Student: The target is a YbaB/EbfC family DNA-binding protein from Actinomadura.

Its sequence is: MDQDLPPAIADPDQWLRDQQGRAAAMKERADRAQQELAGSVTTLSSRDQAVTVTVNPGGVLQDLRLSPQAERMSGARLTAAIMETYRKACARSAARTVEIMSAVVGDDSEAMDLLRASLPPSEEDGDEHRPGR

The starting minibinder is: DRQFRVRLVVNVPDAGGDEEYLAAAKAVAREQAEILADFLRTAFVPIPGDPAKEPADRIGVDVEHEPRPDGAIITATVYV

Predicted structure:
């Protein structure tokens, strides 16, 4: 049977014009979103402020700053702090990417499901814990 | 196994008998799918140390239709 088919279109020419208008509006939203993503960076500091990282939406580490507090850390502790801060920055950047893209394609679309599966987990998603210590 | 479909399903009258109308409807479906594909090309970022991510230049769009007695189902597919 004709499951999932929309009702027959009463005015096909008007339907096409409406769809063309929807595509144009979507294109405008997509262009703004792409420009916002292209300029988007995420800067995050560790809790003790010893480590500050800046990443772009691609996960590229664009800047790494170590404060004087980092000089008092062992190499092992400093390495762990850097990797933890970087991981959190990437997760925050992924959450921002999802937010920006959902404005274009809708939050419940199949496209957003694919996008979420292809990105690192968001730190705002699945906040089930405060284990930490 | 790295592909998926985004369906822009439309019910158009007698697509088999009006080739110009069918072409216009397919062009609209393609335009919408290309907008999504462009997003995916910019959003597919290599994870550092994971070469399994495919390059963005492999993302493409295909548009097909399934004829019906009173129209067609137009499906635009984004390949990843």
């Amino acid at each position: 049977m004709d499951q999932d088919l929309p009702p027959a279109i009463a005015d096909p020419d008007q339907w096409l014009r409406d769809q063309q208008g929807r595509a144009a509006a979507m294109k405008e939203r997509a262009d703004r979103a792409q420009q916002e993503l292209a300029g988007s960076v995420t800067t995050l500091s560790s809790r003790d402020q010893a480590v500050t990282v800046t990443v772009n939406p691609g996960g590229v580490l664009q800047d790494l700053r170590l404060s004087p507090q980092a000089e008092r850390m062992s190499g092992a502790r400093l390495t762990a702090a850097i990797m933890e801060t970087y991981r959190k920055a990437c997760a925050r950047s992924a959450a921002r990417t999802v937010e920006i893209m959902s404005a274009v394609v809708g939050d419940d679309s199949e496209a957003m499901d694919l996008l979420r599966a292809s990105l690192p987990p968001s730190e705002e998603d699945g906040d089930e814990h405060r284990p930490g210590r | 196994d790295r592909q998926f479909r985004v369906r822009l399903v439309v019910n158009v009258p007698d697509a088999g008998g009006d080739e110009e109308y069918l072409a216009a409807a397919k062009a609209v479906a393609r335009e919408q799918a290309e907008i999504l594909a462009d997003f995916l090309r910019t959003a597919f970022v290599p994870i550092p140390g994971d070469p399994a991510k495919e390059p963005a230049d492999r993302i493409g769009v295909d548009v097909e239709h399934e004829p019906r007695p009173d129209g067609a189902i137009i499906t635009a597919t984004v390949y990843v």

Tutor: Every structure and binding outcome here is computed, and none is measured.

Student: The first round is R68E in the binder. How does it fare?

Tutor: The swap is predicted to be neutral. Position 68 lies in a binder loop, where neither arginine nor glutamate keeps a contact with the target, which probably explains why reversing the charge matters so little. Only improvements are carried forward, so the start remains the best design so far.

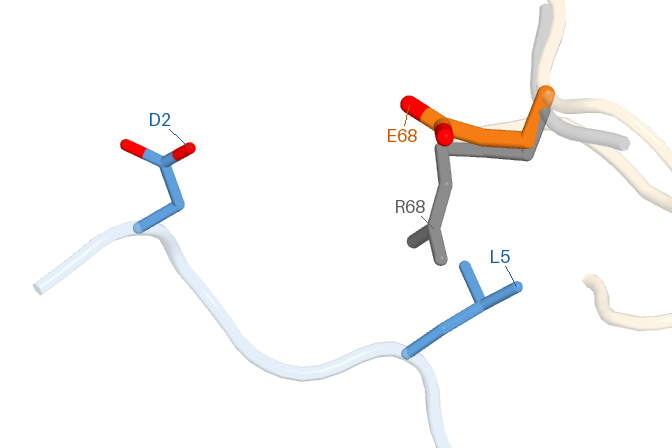
R68E is shown with the old side chain in gray, the new one in orange, and target D2 and L5 in blue. Each close-up shows one of several predicted models, with close polar atoms joined by dashes; the text goes by what most predictions agree on, which may be fewer bonds.

Student: What about A25W, in the binder's first helix?

Tutor: It is predicted to weaken binding and is set aside. The alanine only grazes target W15 and L16, and with tryptophan the binder can no longer be placed reliably on the target. A likely reason is that the space beside those residues accepts a methyl group but not a bulky double ring.

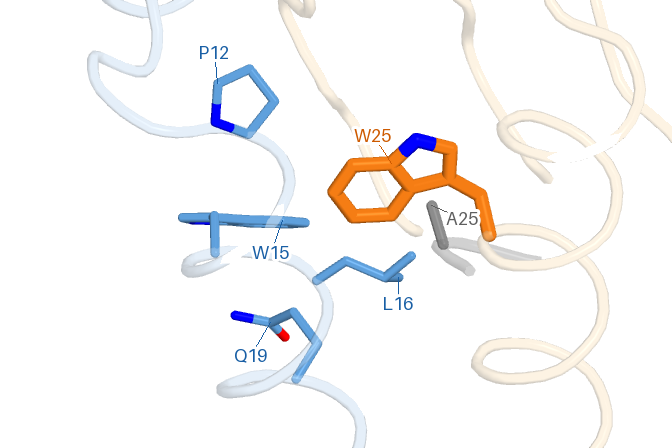
A25W is shown with target P12, W15, L16 and Q19.

Student: The next round pairs F4M with I73K. What happens?

Tutor: Predicted affinity holds steady, so neither is kept. On the binder's first strand, F4 rests against target L114, and methionine preserves that contact while also reaching target E110. A flexible nonpolar chain seems able to stand in for the ring. Position 73, on the third strand, has no lasting contact with the target as either residue.

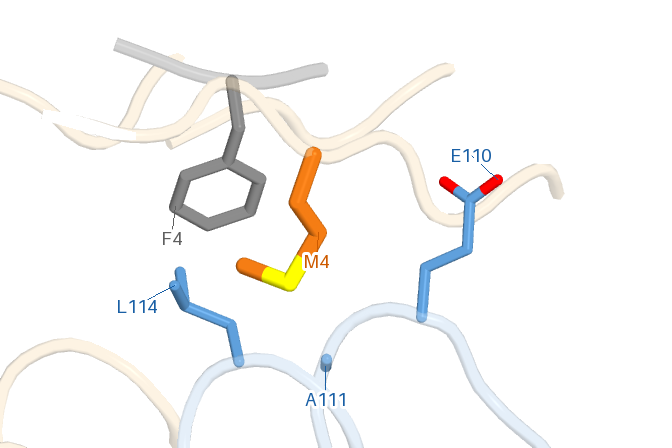
F4M appears with target E110, A111 and L114.

Student: And I35Y, in the first helix?

Tutor: The calculation disfavors it, and isoleucine stays. Binder I35 lies against target M26 and K27, where a branched hydrocarbon suits the methionine and the nonpolar stem of the lysine. The tyrosine variant yields no trustworthy complex, so its contacts are unknown, but its longer, rigid side chain may not fit between the helices.

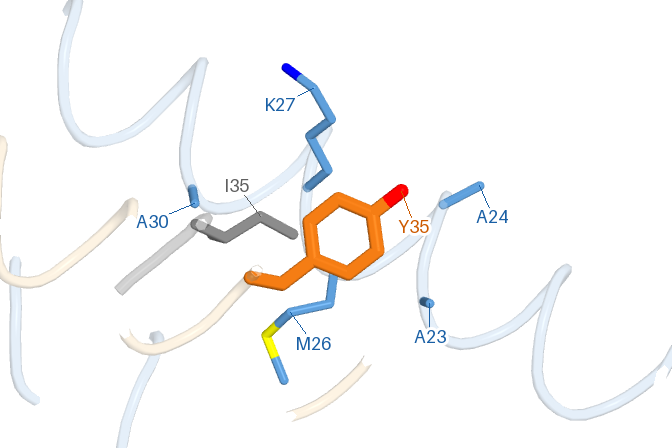
I35Y is drawn with target A23, A24, M26, K27 and A30.

Student: What does P13M do?

Tutor: It leaves predicted binding about the same. Binder P13, at the end of the first strand, touches target P12. Methionine keeps that contact and extends to target I9, but the extra reach brings no clear gain, so the proline remains.

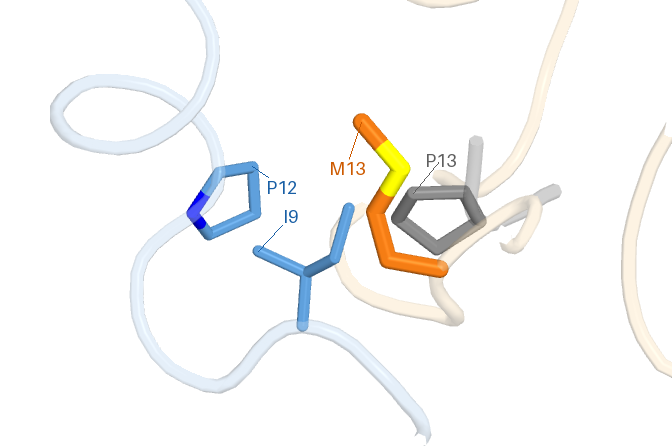
P13M is shown with target I9 and P12.

Student: How does F39Y compare with the best design so far?

Tutor: It is predicted to be deleterious and is dropped. F39, on the binder's first helix, nestles among target A33, Q34, M101 and V104, a largely nonpolar pocket. With tyrosine, no dependable bound arrangement emerges. The only added group is a hydroxyl, which suggests that the pocket lacks either room for it or a hydrogen-bond partner to repay its burial.

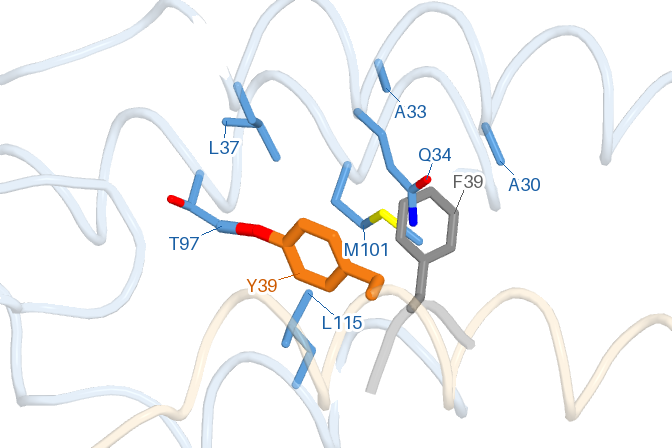
F39Y is drawn with target residues including A33, Q34, L37 and M101.

Student: Further along that helix, what comes of V45S?

Tutor: The calculation has no real preference, so valine stays. Binder V45 touches G58 in a target loop, whereas serine holds no contact. Elsewhere, binder R2 gains a contact with target S118. The valine's contact appears to contribute little, or else its loss is offset.

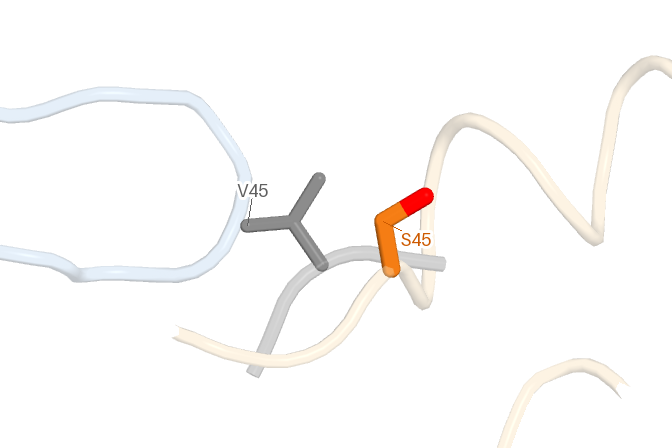
V45S is shown with the old binder laid onto the new pose and no target residue near enough to draw.

Student: Back on the first strand, what about R5L?

Tutor: Predicted affinity rises sharply, and this becomes the best design so far. The arginine only brushes target E110. With leucine, the binder shifts, its backbone at position 5 hydrogen-bonds to the backbone of target E110 and A111, and the side chain meets target A111 and L114. Binder P13, A15 and V28 gain contacts with target W15, P12 and L16 respectively, while binder F4 leaves target L114 and binder A24 leaves target L16.

Arginine might look like a natural partner for a glutamate, but a plausible reading is that this long, charged side chain keeps the backbones from pairing. Removing it may matter more than what replaces it.

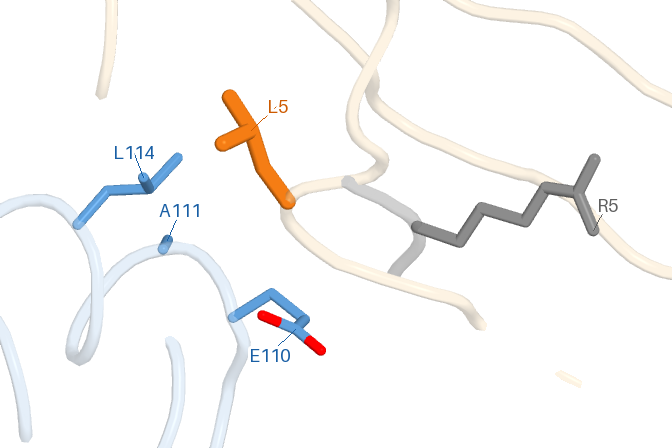
R5L is shown with target E110, A111 and L114, with the old binder laid onto the new pose.

Student: With L5 in place, what does Y21F do?

Tutor: It is predicted to be neutral and is not adopted. Y21, in the binder's first helix, lies against target P12, W15 and L16 and hydrogen-bonds to the backbone of that proline. Phenylalanine gives up the bond but keeps the packing, so the ring seems to matter more than the hydroxyl.

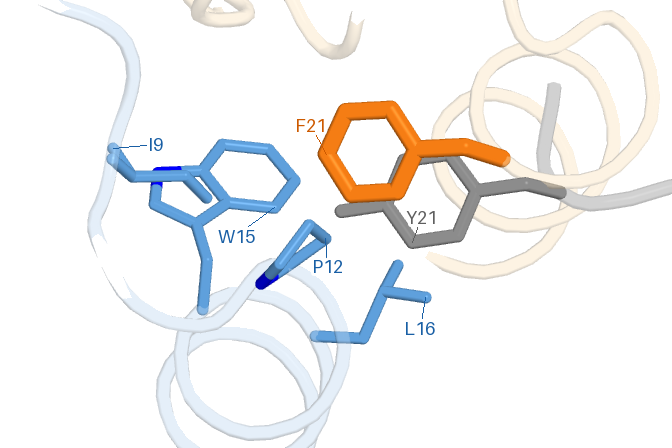
Y21F appears with target I9, P12, W15 and L16.

Student: How about Q3Y?

Tutor: Predicted binding is essentially unchanged, and glutamine stays. Q3, on the binder's first strand, leans on target L114. Tyrosine does the same and also touches target E110, but the larger surface earns no evident advantage.

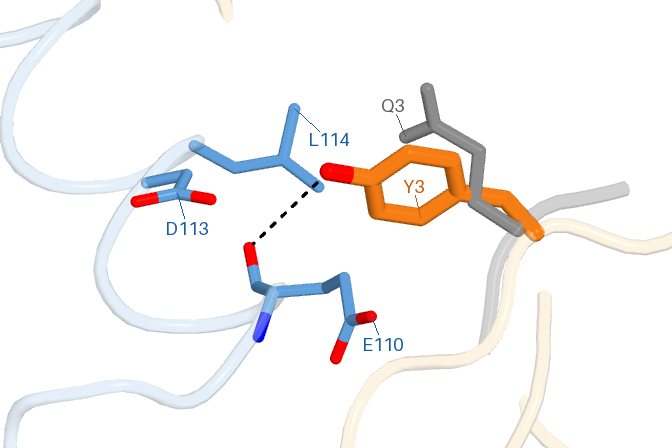
Q3Y is drawn with target E110, D113 and L114.

Student: What is the outcome for E31Y?

Tutor: The calculation neither favors nor disfavors it. Both side chains reach from the binder's first helix to target A23, so that contact does not seem to need a negative charge. Binder Q32 also loses its hydrogen bonding to target Q19, without an evident net cost. The best design so far keeps E31.

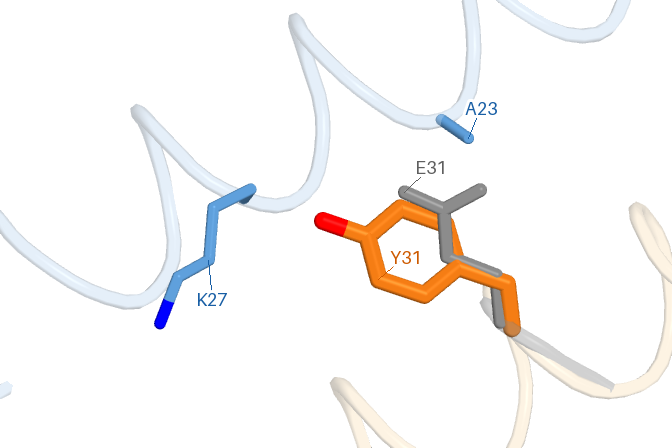
E31Y is shown with target A23 and K27.

Student: And Q3R?

Tutor: This swap is also predicted to be neutral and is left behind. Where glutamine rests on target L114, arginine only skims it. Glutamine, tyrosine and arginine all fare alike, which suggests that binder position 3 carries little of the interface.

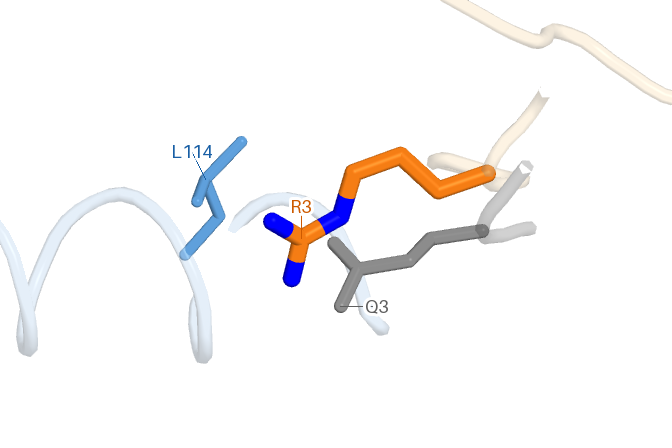
Q3R appears with target L114.

Student: The next round combines F4T and P46I. How does it go?

Tutor: Together they are predicted to strengthen binding, and both enter the best design so far. Binder position 4 only grazes target E110, before and after. At the far end of the first helix, P46 has no stable contact, whereas isoleucine settles against target L37 and P57 and forms a backbone hydrogen bond with target G58. Nearby, binder F44 gains target L114, and binder I47 gains target T97 and L115.

Replacing proline frees a backbone NH and relaxes the local geometry, which may help this stretch lie against the target. The contacts point toward position 46, but neither swap is tried alone, so the credit belongs to the pair.

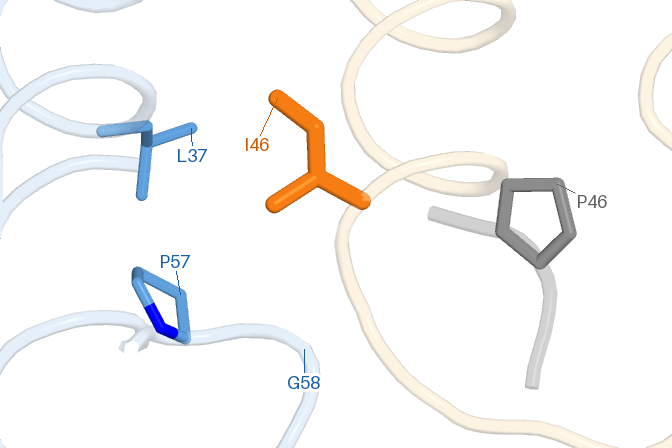
P46I is shown with target L37, P57 and G58, with the old binder laid onto the new pose.

Student: What does P48F do on that background?

Tutor: It is predicted to boost binding and is carried forward. Binder P48, at the end of the first helix, touches target G58. Phenylalanine instead lies against target L115, S118 and L119. The broad ring probably covers this leucine-rich patch in a way that proline cannot, enough to outweigh binder F44 losing target L114 and binder I47 losing target L119.

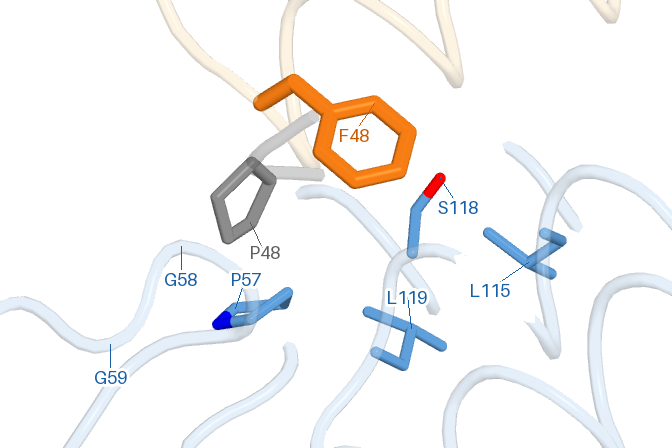
P48F is drawn with target residues including G58, L115, S118 and L119.

Student: What about T4P with R7E, both on the first strand?

Tutor: Predicted affinity stays level, so neither is kept. Proline, like threonine, makes only glancing contact with target E110. Binder R7 forms a salt bridge with that glutamate, and the charge reversal removes it. Meanwhile, binder I35 and F44 pick up target A23 and L114 respectively. The bridge may be worth little, as is common when water competes for the charges, though the paired swaps could mask a cost.

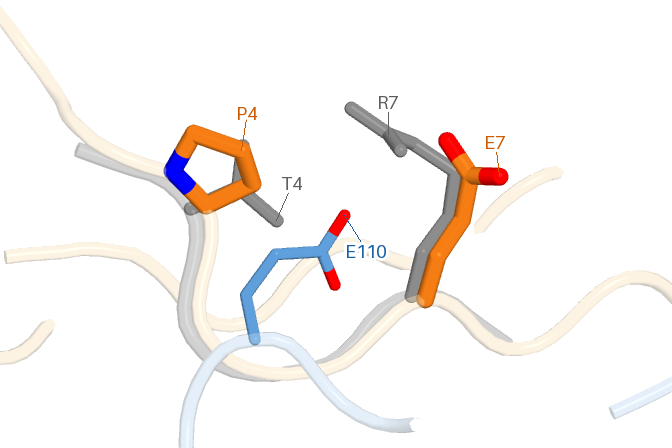
T4P and R7E are shown with target E110.

Student: How does P55R fare?

Tutor: It makes no appreciable difference to predicted binding. P55, in the binder's second helix, has no persistent contact, and arginine scarcely reaches target L114. The position looks peripheral, and the proline stays.

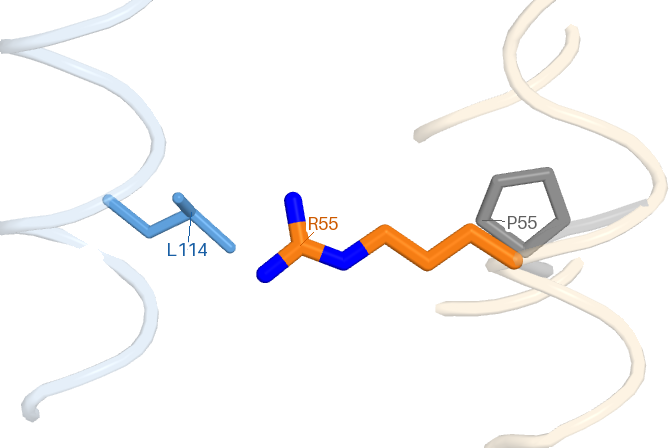
P55R appears with target L114.

Student: And L5G?

Tutor: It is predicted to be neutral, so leucine is retained. Glycine loses the side-chain packing against target A111, yet the backbone hydrogen bonds to target E110 and A111 survive. This supports the idea that the large predicted gain from R5L comes mainly from removing arginine and letting the backbones meet, since a residue with no side chain serves about as well.

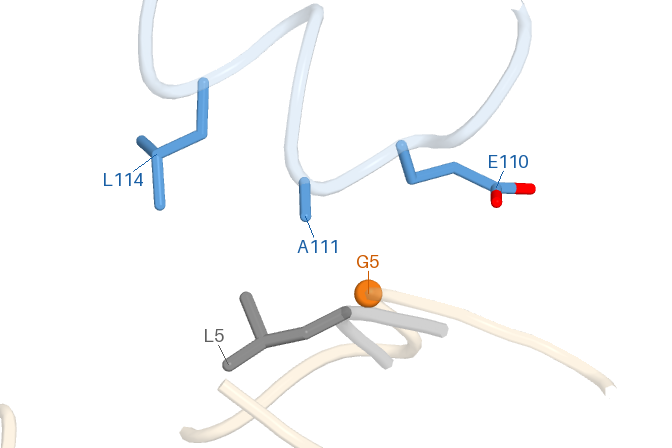
L5G is drawn with target E110, A111 and L114.

Student: What comes of D14P?

Tutor: The calculation is indifferent to it, and aspartate stays. In the loop after the binder's first strand, D14 brushes target P12, while proline brushes target A8 instead. Neither engages the target closely, which may be why removing the charge and stiffening the loop has so little effect.

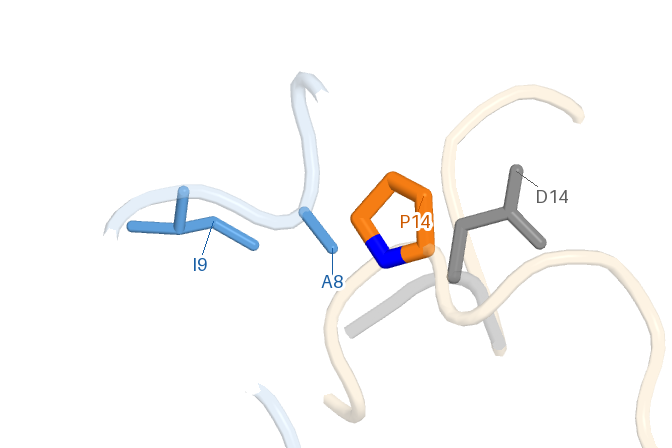
D14P is shown with target A8 and I9.

Student: How about V6L together with E31L?

Tutor: The pair is predicted to be neutral and is not adopted. On the binder's first strand, leucine keeps the valine's contact with target V105 and adds target A111. On the first helix, L31 sits against target A23, which glutamate only grazes in this background. Binder I35 also gains target A23, while binder I47 loses target L115, so the added packing may simply be balanced by a loss elsewhere.

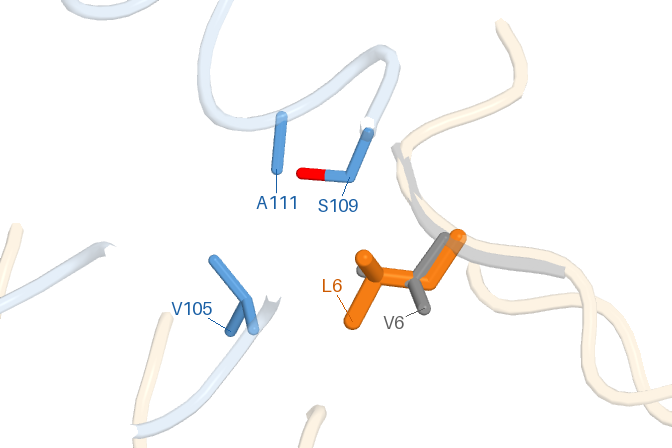
V6L appears with target V105, S109 and A111.

Student: Which design comes out best overall?

Tutor: The one carrying F4T, R5L, P46I and P48F. The calculation strongly favors it over the start, and its interface is modelled with confidence.

Its sequence is: DRQTLVRLVVNVPDAGGDEEYLAAAKAVAREQAEILADFLRTAFVIIFGDPAKEPADRIGVDVEHEPRPDGAIITATVYV

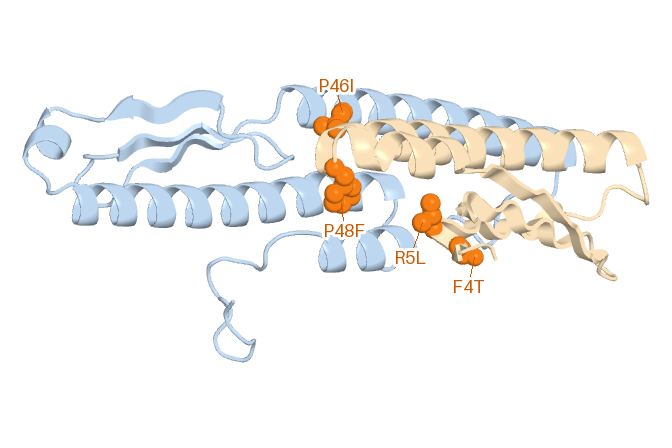
The whole final complex shows the target in pale blue, the binder in pale orange, and the side chains that differ from the start as orange spheres.

Student: So what does this target want from a binder?

Tutor: The predictions favor a long, mostly nonpolar helical face with a strand alongside it. On the helix, they favor an aromatic ring at binder position 21 against target P12, W15 and L16, a small residue at 25, isoleucine at 35 against target M26 and K27, and phenylalanine at 39 in the pocket around target M101 and V104. At the far end, they favor hydrophobic side chains at binder positions 46 to 48, covering target L37, L115 and L119, with phenylalanine preferred to proline at 48.

On the strand, they favor a residue at binder position 5 that lets the backbone pair with target E110 and A111, as both leucine and glycine do. The choices to avoid are arginine there, tryptophan at 25, and tyrosine at 35 or 39. Binder positions 3, 13 and 31 tolerate the swaps tried, but extra contact there brings no predicted gain in affinity.